A nanobody against an ArsR family transcriptional regulator

The starting design is a nanobody that sits with all three CDRs against a helix-and-loop surface of an ArsR family transcriptional regulator from an Armatimonadota bacterium. All structures and outcomes here come from computer prediction and are untested by experiment.

Target sequence: MDDASLLKIAKAIADPTRYALLKAIAQREEISCGQLAELFPIAQATVSHHLSQLVDAGLVQMRKHRQHHYFRLRRETVEQFGQNLMESLGGNKEPVTTP

Starting nanobody: EVQLLESGGGLVQPGGSLRLSCAASGRTFDIAGIGWFRQAPGKGREFVATIYWYTGQAYYGDSVKGRFTISRDNSKNTAYLQMNSLRAEDTAVYYCAALVRKVRDLANPGNYNYWGQGTQVTVSS

Backbone model:
Amino acid sequence: MDDASLLKIAKAIADPTRYALLKAIAQREEISCGQLAELFPIAQATVSHHLSQLVDAGLVQMRKHRQHHYFRLRRETVEQFGQNLMESLGGNKEPVTTP
Amino acid sequence: EVQLLESGGGLVQPGGSLRLSCAASGRTFDIAGIGWFRQAPGKGREFVATIYWYTGQAYYGDSVKGRFTISRDNSKNTAYLQMNSLRAEDTAVYYCAALVRKVRDLANPGNYNYWGQGTQVTVSS
Repeated sequence: MDDASLLKIAKAIADPTRYALLKAIAQREEISCGQLAELFPIAQATVSHHLSQLVDAGLVQMRKHRQHHYFRLRRETVEQFGQNLMESLGGNKEPVTTP
Repeated sequence: EVQLLESGGGLVQPGGSLRLSCAASGRTFDIAGIGWFRQAPGKGREFVATIYWYTGQAYYGDSVKGRFTISRDNSKNTAYLQMNSLRAEDTAVYYCAALVRKVRDLANPGNYNYWGQGTQVTVSS
């Protein structure tokens, strides 16, 4: 994962509302925008806007079925972000080993 | 379905504090928010407080603002009502209630889909 992708993910989760939406998505296999909007005291258009940012960052996958859009967490992206963040900041103080 | 179980009620002196808990079980990911209502003898259910589950946005009835704090712990599926500076008029049966969707009028008991059994709070000398 390059630095641009790392920063895009970091920016995407920095918003408290967007992070709360991500957590709600993570609680289940899949959820529509309308269903998600019913859980939050914000307008559905605002939910849709935040979801597009999560999709653009690769944190959420969108699937269209008929006239509805469904969203699910991309768990591999979250795992990769955590690992790459640790590596990027030089948190690796492992003993120096040469193959 | 969602089940709600209140605890923490009891007898306390004026000026004292109590903390109520509302533990949710069942389909808890369907919960949009948890609220508290209270009912004194001969009165209807009065809105106390509600917290939206995922954002933590909290709303309070006018009679308890500044004295009561609602919070939640998503990991334990539990909401809490910290009641400080208790007064005789706070004496009531306290009910927790769950929303499964956002609503315009948080103070309307009819908007809440699930209810606990209630816990008695008595503020007396």

Numbering runs sequentially along each chain, not by an antibody scheme. In CDR1, Phe29 makes a backbone hydrogen bond to the target's Arg28, and Ala32 rests on its Leu39. In CDR2, Tyr52, Tyr54 and Thr55 cover a largely nonpolar surface that includes the target's Leu39, Phe40 and Pro41. In CDR3, Arg101 leans on the target's Glu38, while Lys102 reaches along the stretch from Glu38 to Ile42. Each mutant is compared with the parent sequence, meaning the best design up to that point.

With Y52E, the binder is predicted to hold the target far more loosely. Tyr52 lies against the target's Pro41, whereas the glutamate mutant finds no reliable docking position. Aromatic rings stack well on proline, and a carboxylate is probably a poor substitute.

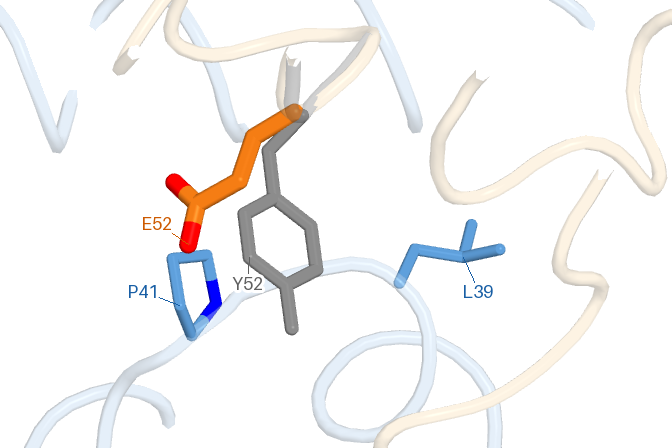
Y52E overlaid on the parent's pose near the target's Leu39 and Pro41, with the old side chain gray, the new one orange and target residues blue. Here and below, any dashes link polar atoms that lie close in one sampled model; some don't hold up in repeat predictions, and the text doesn't count them.

Y59H is likely to be neutral for binding. Tyr59 in CDR2 only grazes the target's Pro41. Histidine makes no lasting contact, and the binder's Gln57 now meets that proline. The position appears peripheral, and the parent sequence stays.

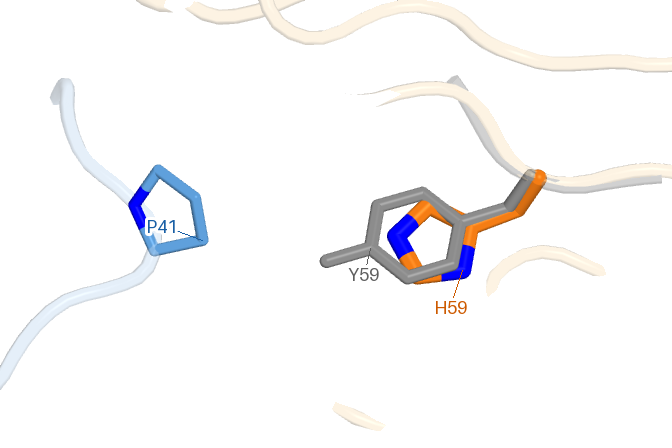
Y59H beside the target's Pro41.

Adding Y52R should make binding much weaker. The ring on the target's Pro41 is gone again, and the complex cannot be modelled with confidence. Since both charges fare badly, the trouble is probably the loss of the aromatic face rather than the sign of the charge.

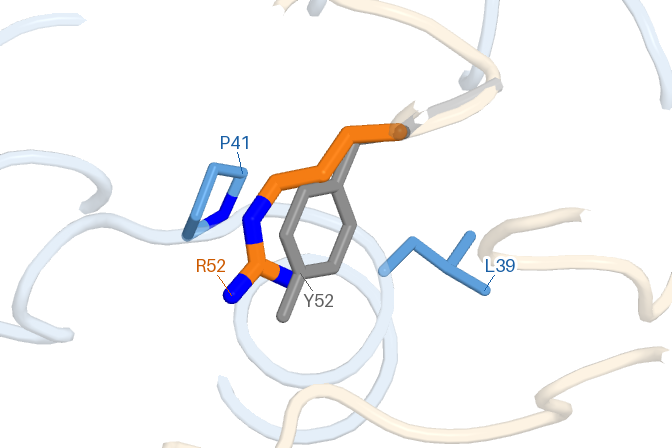
Y52R overlaid on the parent's pose, with the target's Leu39 and Pro41.

If Y54D is applied, binding is expected to drop sharply. Tyr54 nestles among the target's Ala24, Gln27, Leu39 and Phe40 and hydrogen-bonds to its Arg28. With aspartate, no convincing pose remains. A short, charged side chain presumably cannot cover this greasy patch, even with an arginine nearby.

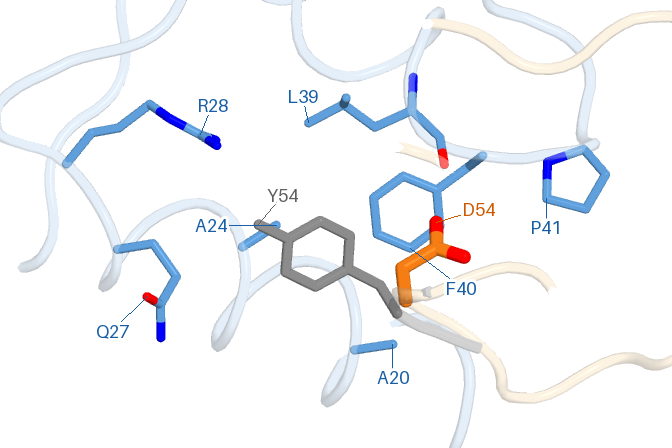
Y54D overlaid on the parent's pose, among the target's Ala24, Gln27, Arg28, Leu39 and Phe40.

D30N+Y52Q probably leaves the binder holding the target less tightly. Position 30 in CDR1 just brushes the target's Leu39 before and after, and Gln52 still reaches its Pro41. I suspect glutamine offers the proline a poorer surface than tyrosine does, but this pair cannot separate the mutations.

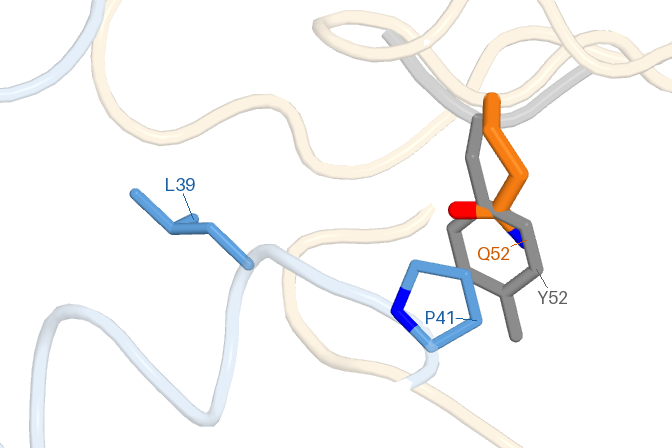
Y52Q, from D30N+Y52Q, with the target's Leu39 and Pro41.

With Y54W, the binder is predicted to grip the target more tightly. Tryptophan gives up the hydrogen bond to the target's Arg28, keeps Ala24, Gln27, Leu39 and Phe40, and extends to Lys23. The broader ring seems to repay the lost bond by covering more of the helix. This mutant becomes the parent sequence.

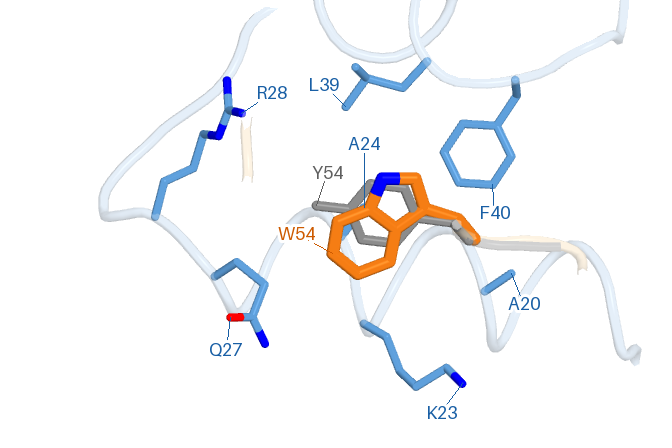
Y54W among the target's Lys23, Ala24, Gln27, Arg28, Leu39 and Phe40.

T55M is likely to benefit binding. Thr55 touches only the target's Phe40, while methionine also reaches its Thr17 and Ile42, and the binder's Gln57 settles against Pro41. A long, flexible, nonpolar side chain plausibly fills space that threonine leaves open. Met55 joins Trp54 in the parent sequence.

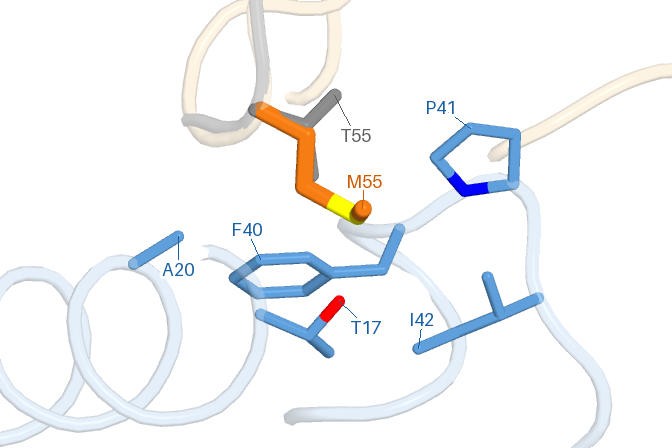
T55M with the target's Thr17, Phe40 and Ile42.

Adding F29Y+Y52E should weaken binding. In the parent, Phe29 lies on the target's Gln27 and Arg28. Tyr29 keeps only the Arg28 packing and loses the backbone hydrogen bond, although the binder's Asp30 gains a salt bridge to that arginine. Glu52 stays on the target's Pro41, but Met55 leaves Ile42 and Gln57 leaves Pro41. Either mutation could be responsible. Glu52 now permits a pose, perhaps because Trp54 and Met55 steady the complex.

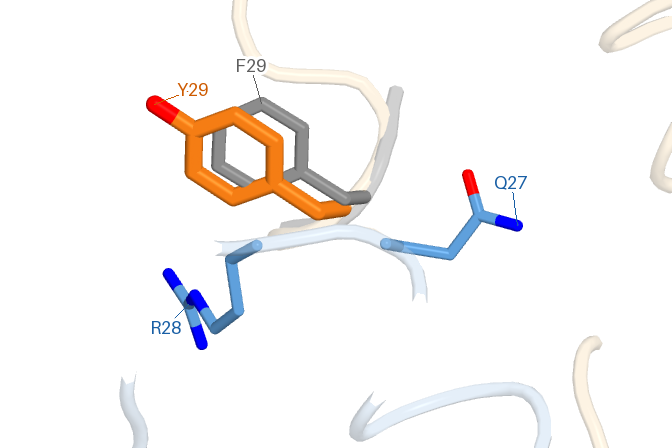
F29Y, from F29Y+Y52E, beside the target's Gln27 and Arg28.

If A32G+Y52K is applied, predicted binding falls steeply. The pair removes the methyl group that rests on the target's Leu39 and the ring on its Pro41, and no dependable pose emerges. This fits the other charged replacements at position 52, though glycine may contribute too.

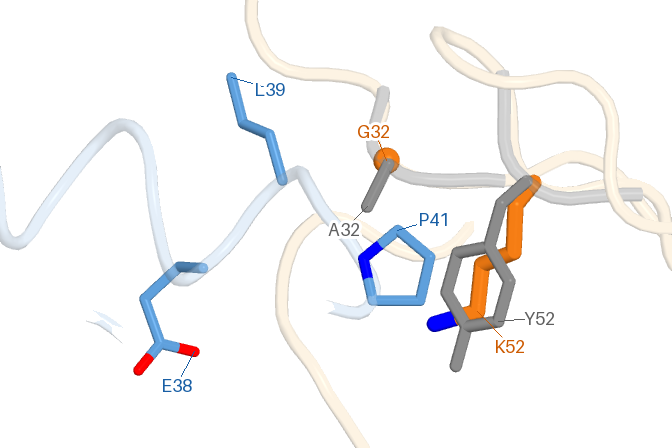
A32G+Y52K with the target's Glu38, Leu39 and Pro41.

D30Y probably leaves the binder less tightly bound. Tyrosine, like aspartate, only skims the target's Leu39, so the added ring finds nothing substantial to cover. The contacts do not explain the loss.

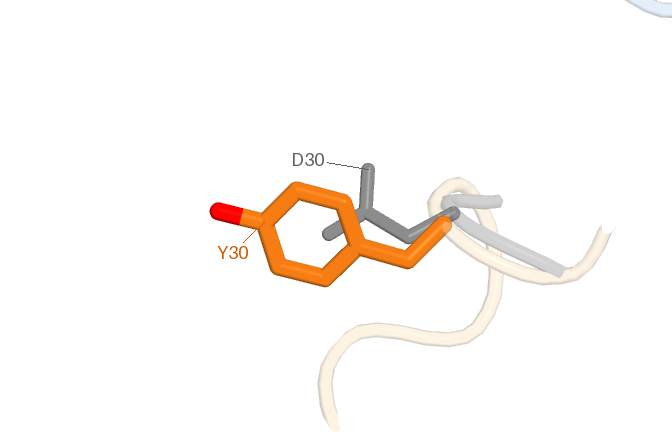
D30Y, with no target residue near enough to be drawn.

With F29G, the binder is predicted to hold the target about as well as the parent does. Glycine loses the packing on the target's Gln27 and Arg28 but retains the backbone hydrogen bond to Arg28. The main chain may therefore matter more here than the ring. With no gain, Phe29 stays.

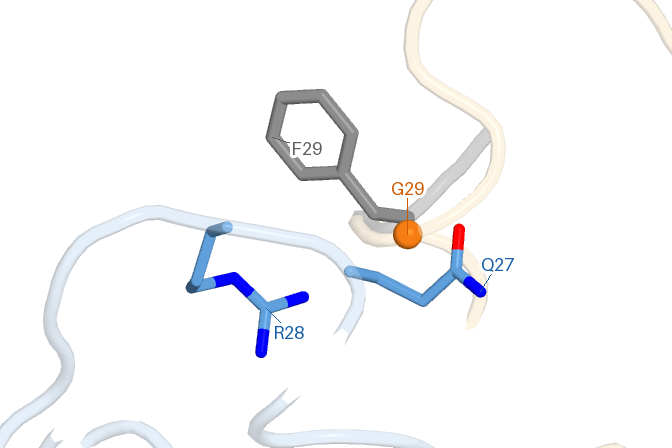
F29G beside the target's Gln27 and Arg28.

K102F is likely to be detrimental to binding. Lys102 pairs backbone to backbone with the target's Glu38, lies across Phe40 and hydrogen-bonds to the backbone of Ile42. Phenylalanine keeps the pairing and covers Phe40 and Pro41, but its side chain cannot donate a hydrogen bond, and the one to Ile42 disappears. The binder's Met55 and Gln57 also slip off Ile42 and Pro41, respectively. Extra nonpolar surface seems a poor trade for lysine's amino group.

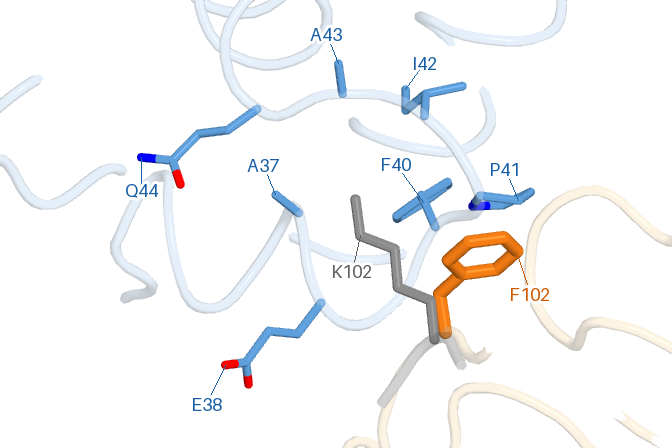
K102F along the target's Glu38, Phe40, Pro41 and Ile42.

Adding D30E+W54D should make binding far weaker. Position 30 is marginal to the interface, but Trp54 spans the target's Lys23, Ala24, Gln27, Leu39 and Phe40, and the mutant has no trustworthy pose. Aspartate at 54 had the same effect alone in the starting design, making it the likelier cause.

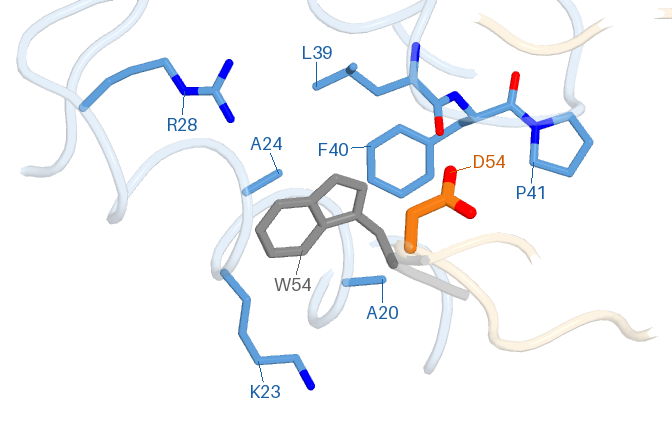
W54D, from D30E+W54D, overlaid on the parent's pose near the target's Lys23, Ala24, Leu39 and Phe40.

If D30N is applied, binding is expected to stay flat. Asparagine lightly brushes the target's Arg28 as well as Leu39, and the binder's Lys102 picks up Pro41. The charge at 30 seems dispensable, which points toward Y52Q as the cost in D30N+Y52Q. The parent sequence is unchanged.

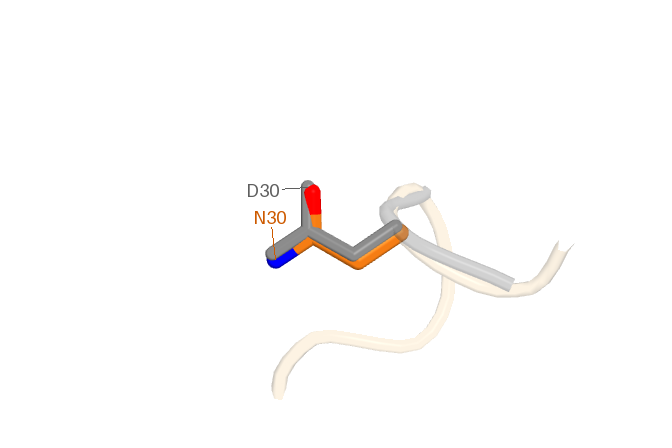
D30N, with no target residue close enough to appear.

D30E+Y52W probably leaves the binder more tightly bound. Glu30 only grazes the target's Arg28 and Leu39, while Trp52 keeps an aromatic face on Pro41. The binder's Met55 now meets that proline as Gln57 withdraws. In the framework, Asn74 gains a hydrogen bond to the target's Lys23, though Arg72 comes close to the same positive charge. A larger ring on proline is an attractive explanation, but neither mutation is tested alone. Both enter the parent sequence.

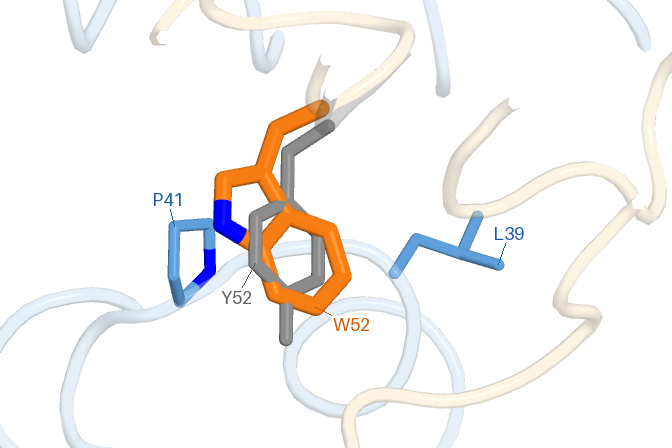
Y52W, from D30E+Y52W, with the target's Leu39 and Pro41.

With A32Y+K102F, the binder is predicted to hold the target much more loosely. Ala32 against the target's Leu39 and Lys102 along its Glu38 to Ile42 both give way to bulky rings, and no credible pose is found. K102F alone cost less in an earlier parent, so crowding by Tyr32 may add to the damage.

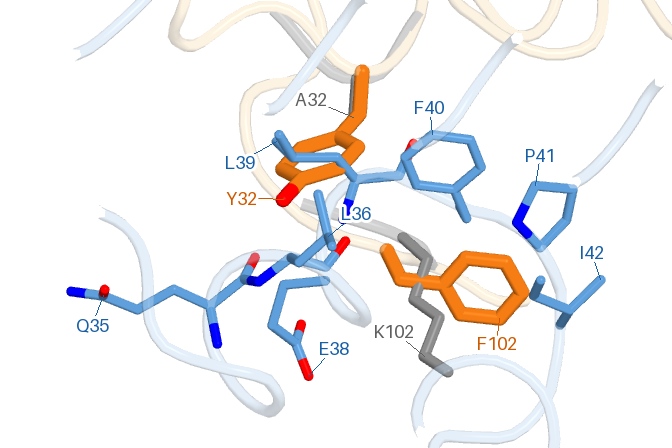
A32Y+K102F overlaid on the parent's pose, along the target's Glu38, Leu39, Phe40, Pro41 and Ile42.

K102Y is likely to be strongly detrimental to binding. Tyrosine preserves the backbone pairing with the target's Glu38 and covers Phe40 and Pro41, yet its hydroxyl does not replace lysine's bond to Ile42. The binder's Phe29 also loses its backbone bond to the target's Arg28, suggesting that the whole nanobody shifts.

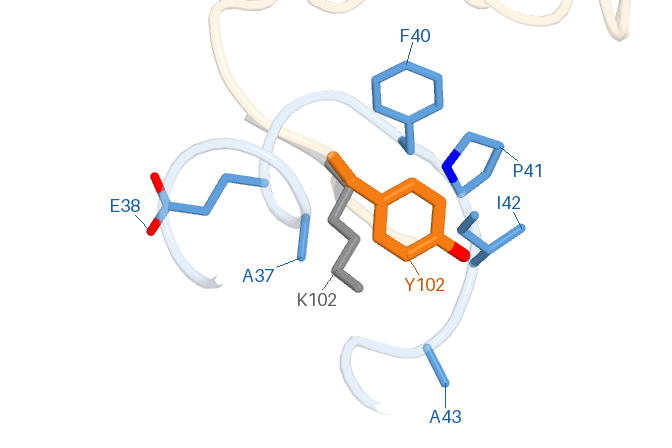
K102Y along the target's Glu38, Phe40, Pro41 and Ile42.

Adding K102P should weaken binding greatly. Proline touches the target's Phe40 and Pro41, but it has neither a backbone NH nor an amino group, and the hydrogen bonds to Glu38 and Ile42 both vanish. The binder's Arg101 leaves Glu38, and Phe29 loses both its packing on Gln27 and its bond to Arg28. Every replacement at 102 forfeits the Ile42 bond, which suggests that it helps anchor CDR3.

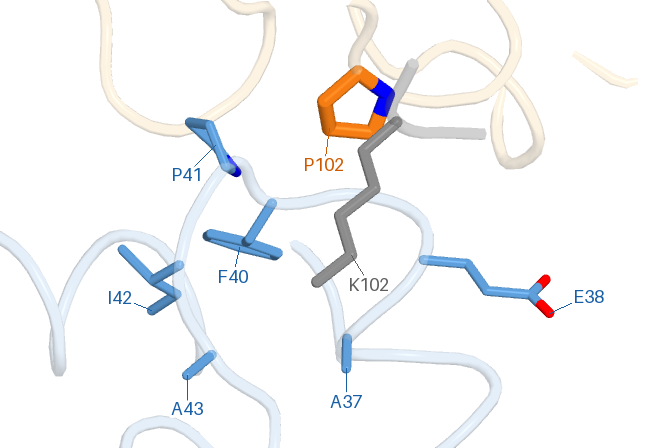
K102P along the target's Glu38, Phe40, Pro41 and Ile42.

If A32V is applied, binding is expected to go down sharply. Valine still meets the target's Leu39, but the binder's Lys102 loses its backbone pairing with Glu38 and gains hydrogen bonds to the backbones of Ala37 and Phe40. Arg101 comes off the target's Glu38, and Phe29 off its Gln27. The branched side chain probably wedges a close fit apart, and the new bonds do not compensate.

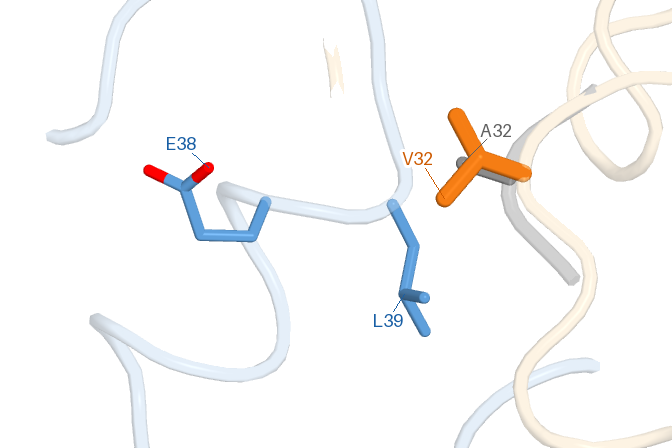
A32V beside the target's Glu38 and Leu39.

The best design overall carries D30E+Y52W+Y54W+T55M. Its interface is modelled with confidence, and it is predicted to bind far better than the starting nanobody.

Final nanobody: EVQLLESGGGLVQPGGSLRLSCAASGRTFEIAGIGWFRQAPGKGREFVATIWWWMGQAYYGDSVKGRFTISRDNSKNTAYLQMNSLRAEDTAVYYCAALVRKVRDLANPGNYNYWGQGTQVTVSS

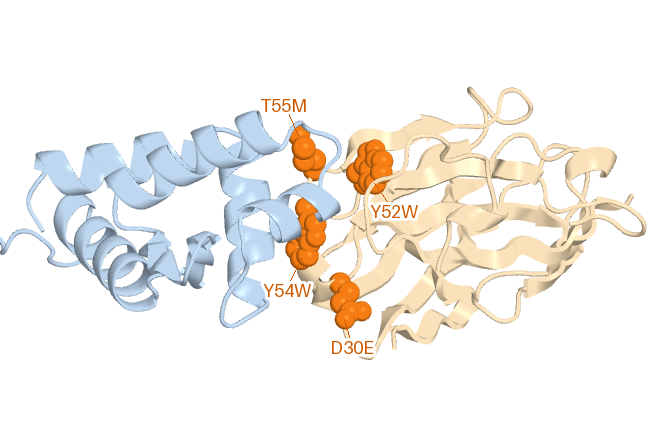
The final complex, with the target pale blue, the binder pale orange and side chains that differ from the start as orange spheres.

For this target, the predictions favor large, uncharged side chains in CDR2: tryptophan at 54 across the target's Lys23, Ala24, Gln27, Leu39 and Phe40, methionine at 55 against its Phe40, Pro41 and Ile42, and an aromatic ring at 52 on its Pro41. They also favor lysine at 102, whose backbone pairs with the target's Glu38 and whose side chain can bond to the Ile42 backbone, and a small alanine at 32 against Leu39. Position 29 seems to contribute mainly its backbone bond to the target's Arg28, position 59 tolerates histidine, and position 30 accepts aspartate, asparagine or glutamate. The changes to avoid, on these predictions, are charge or glutamine at 52, aspartate at 54, added bulk at 32, tyrosine at 30, and an aromatic residue or proline at 102.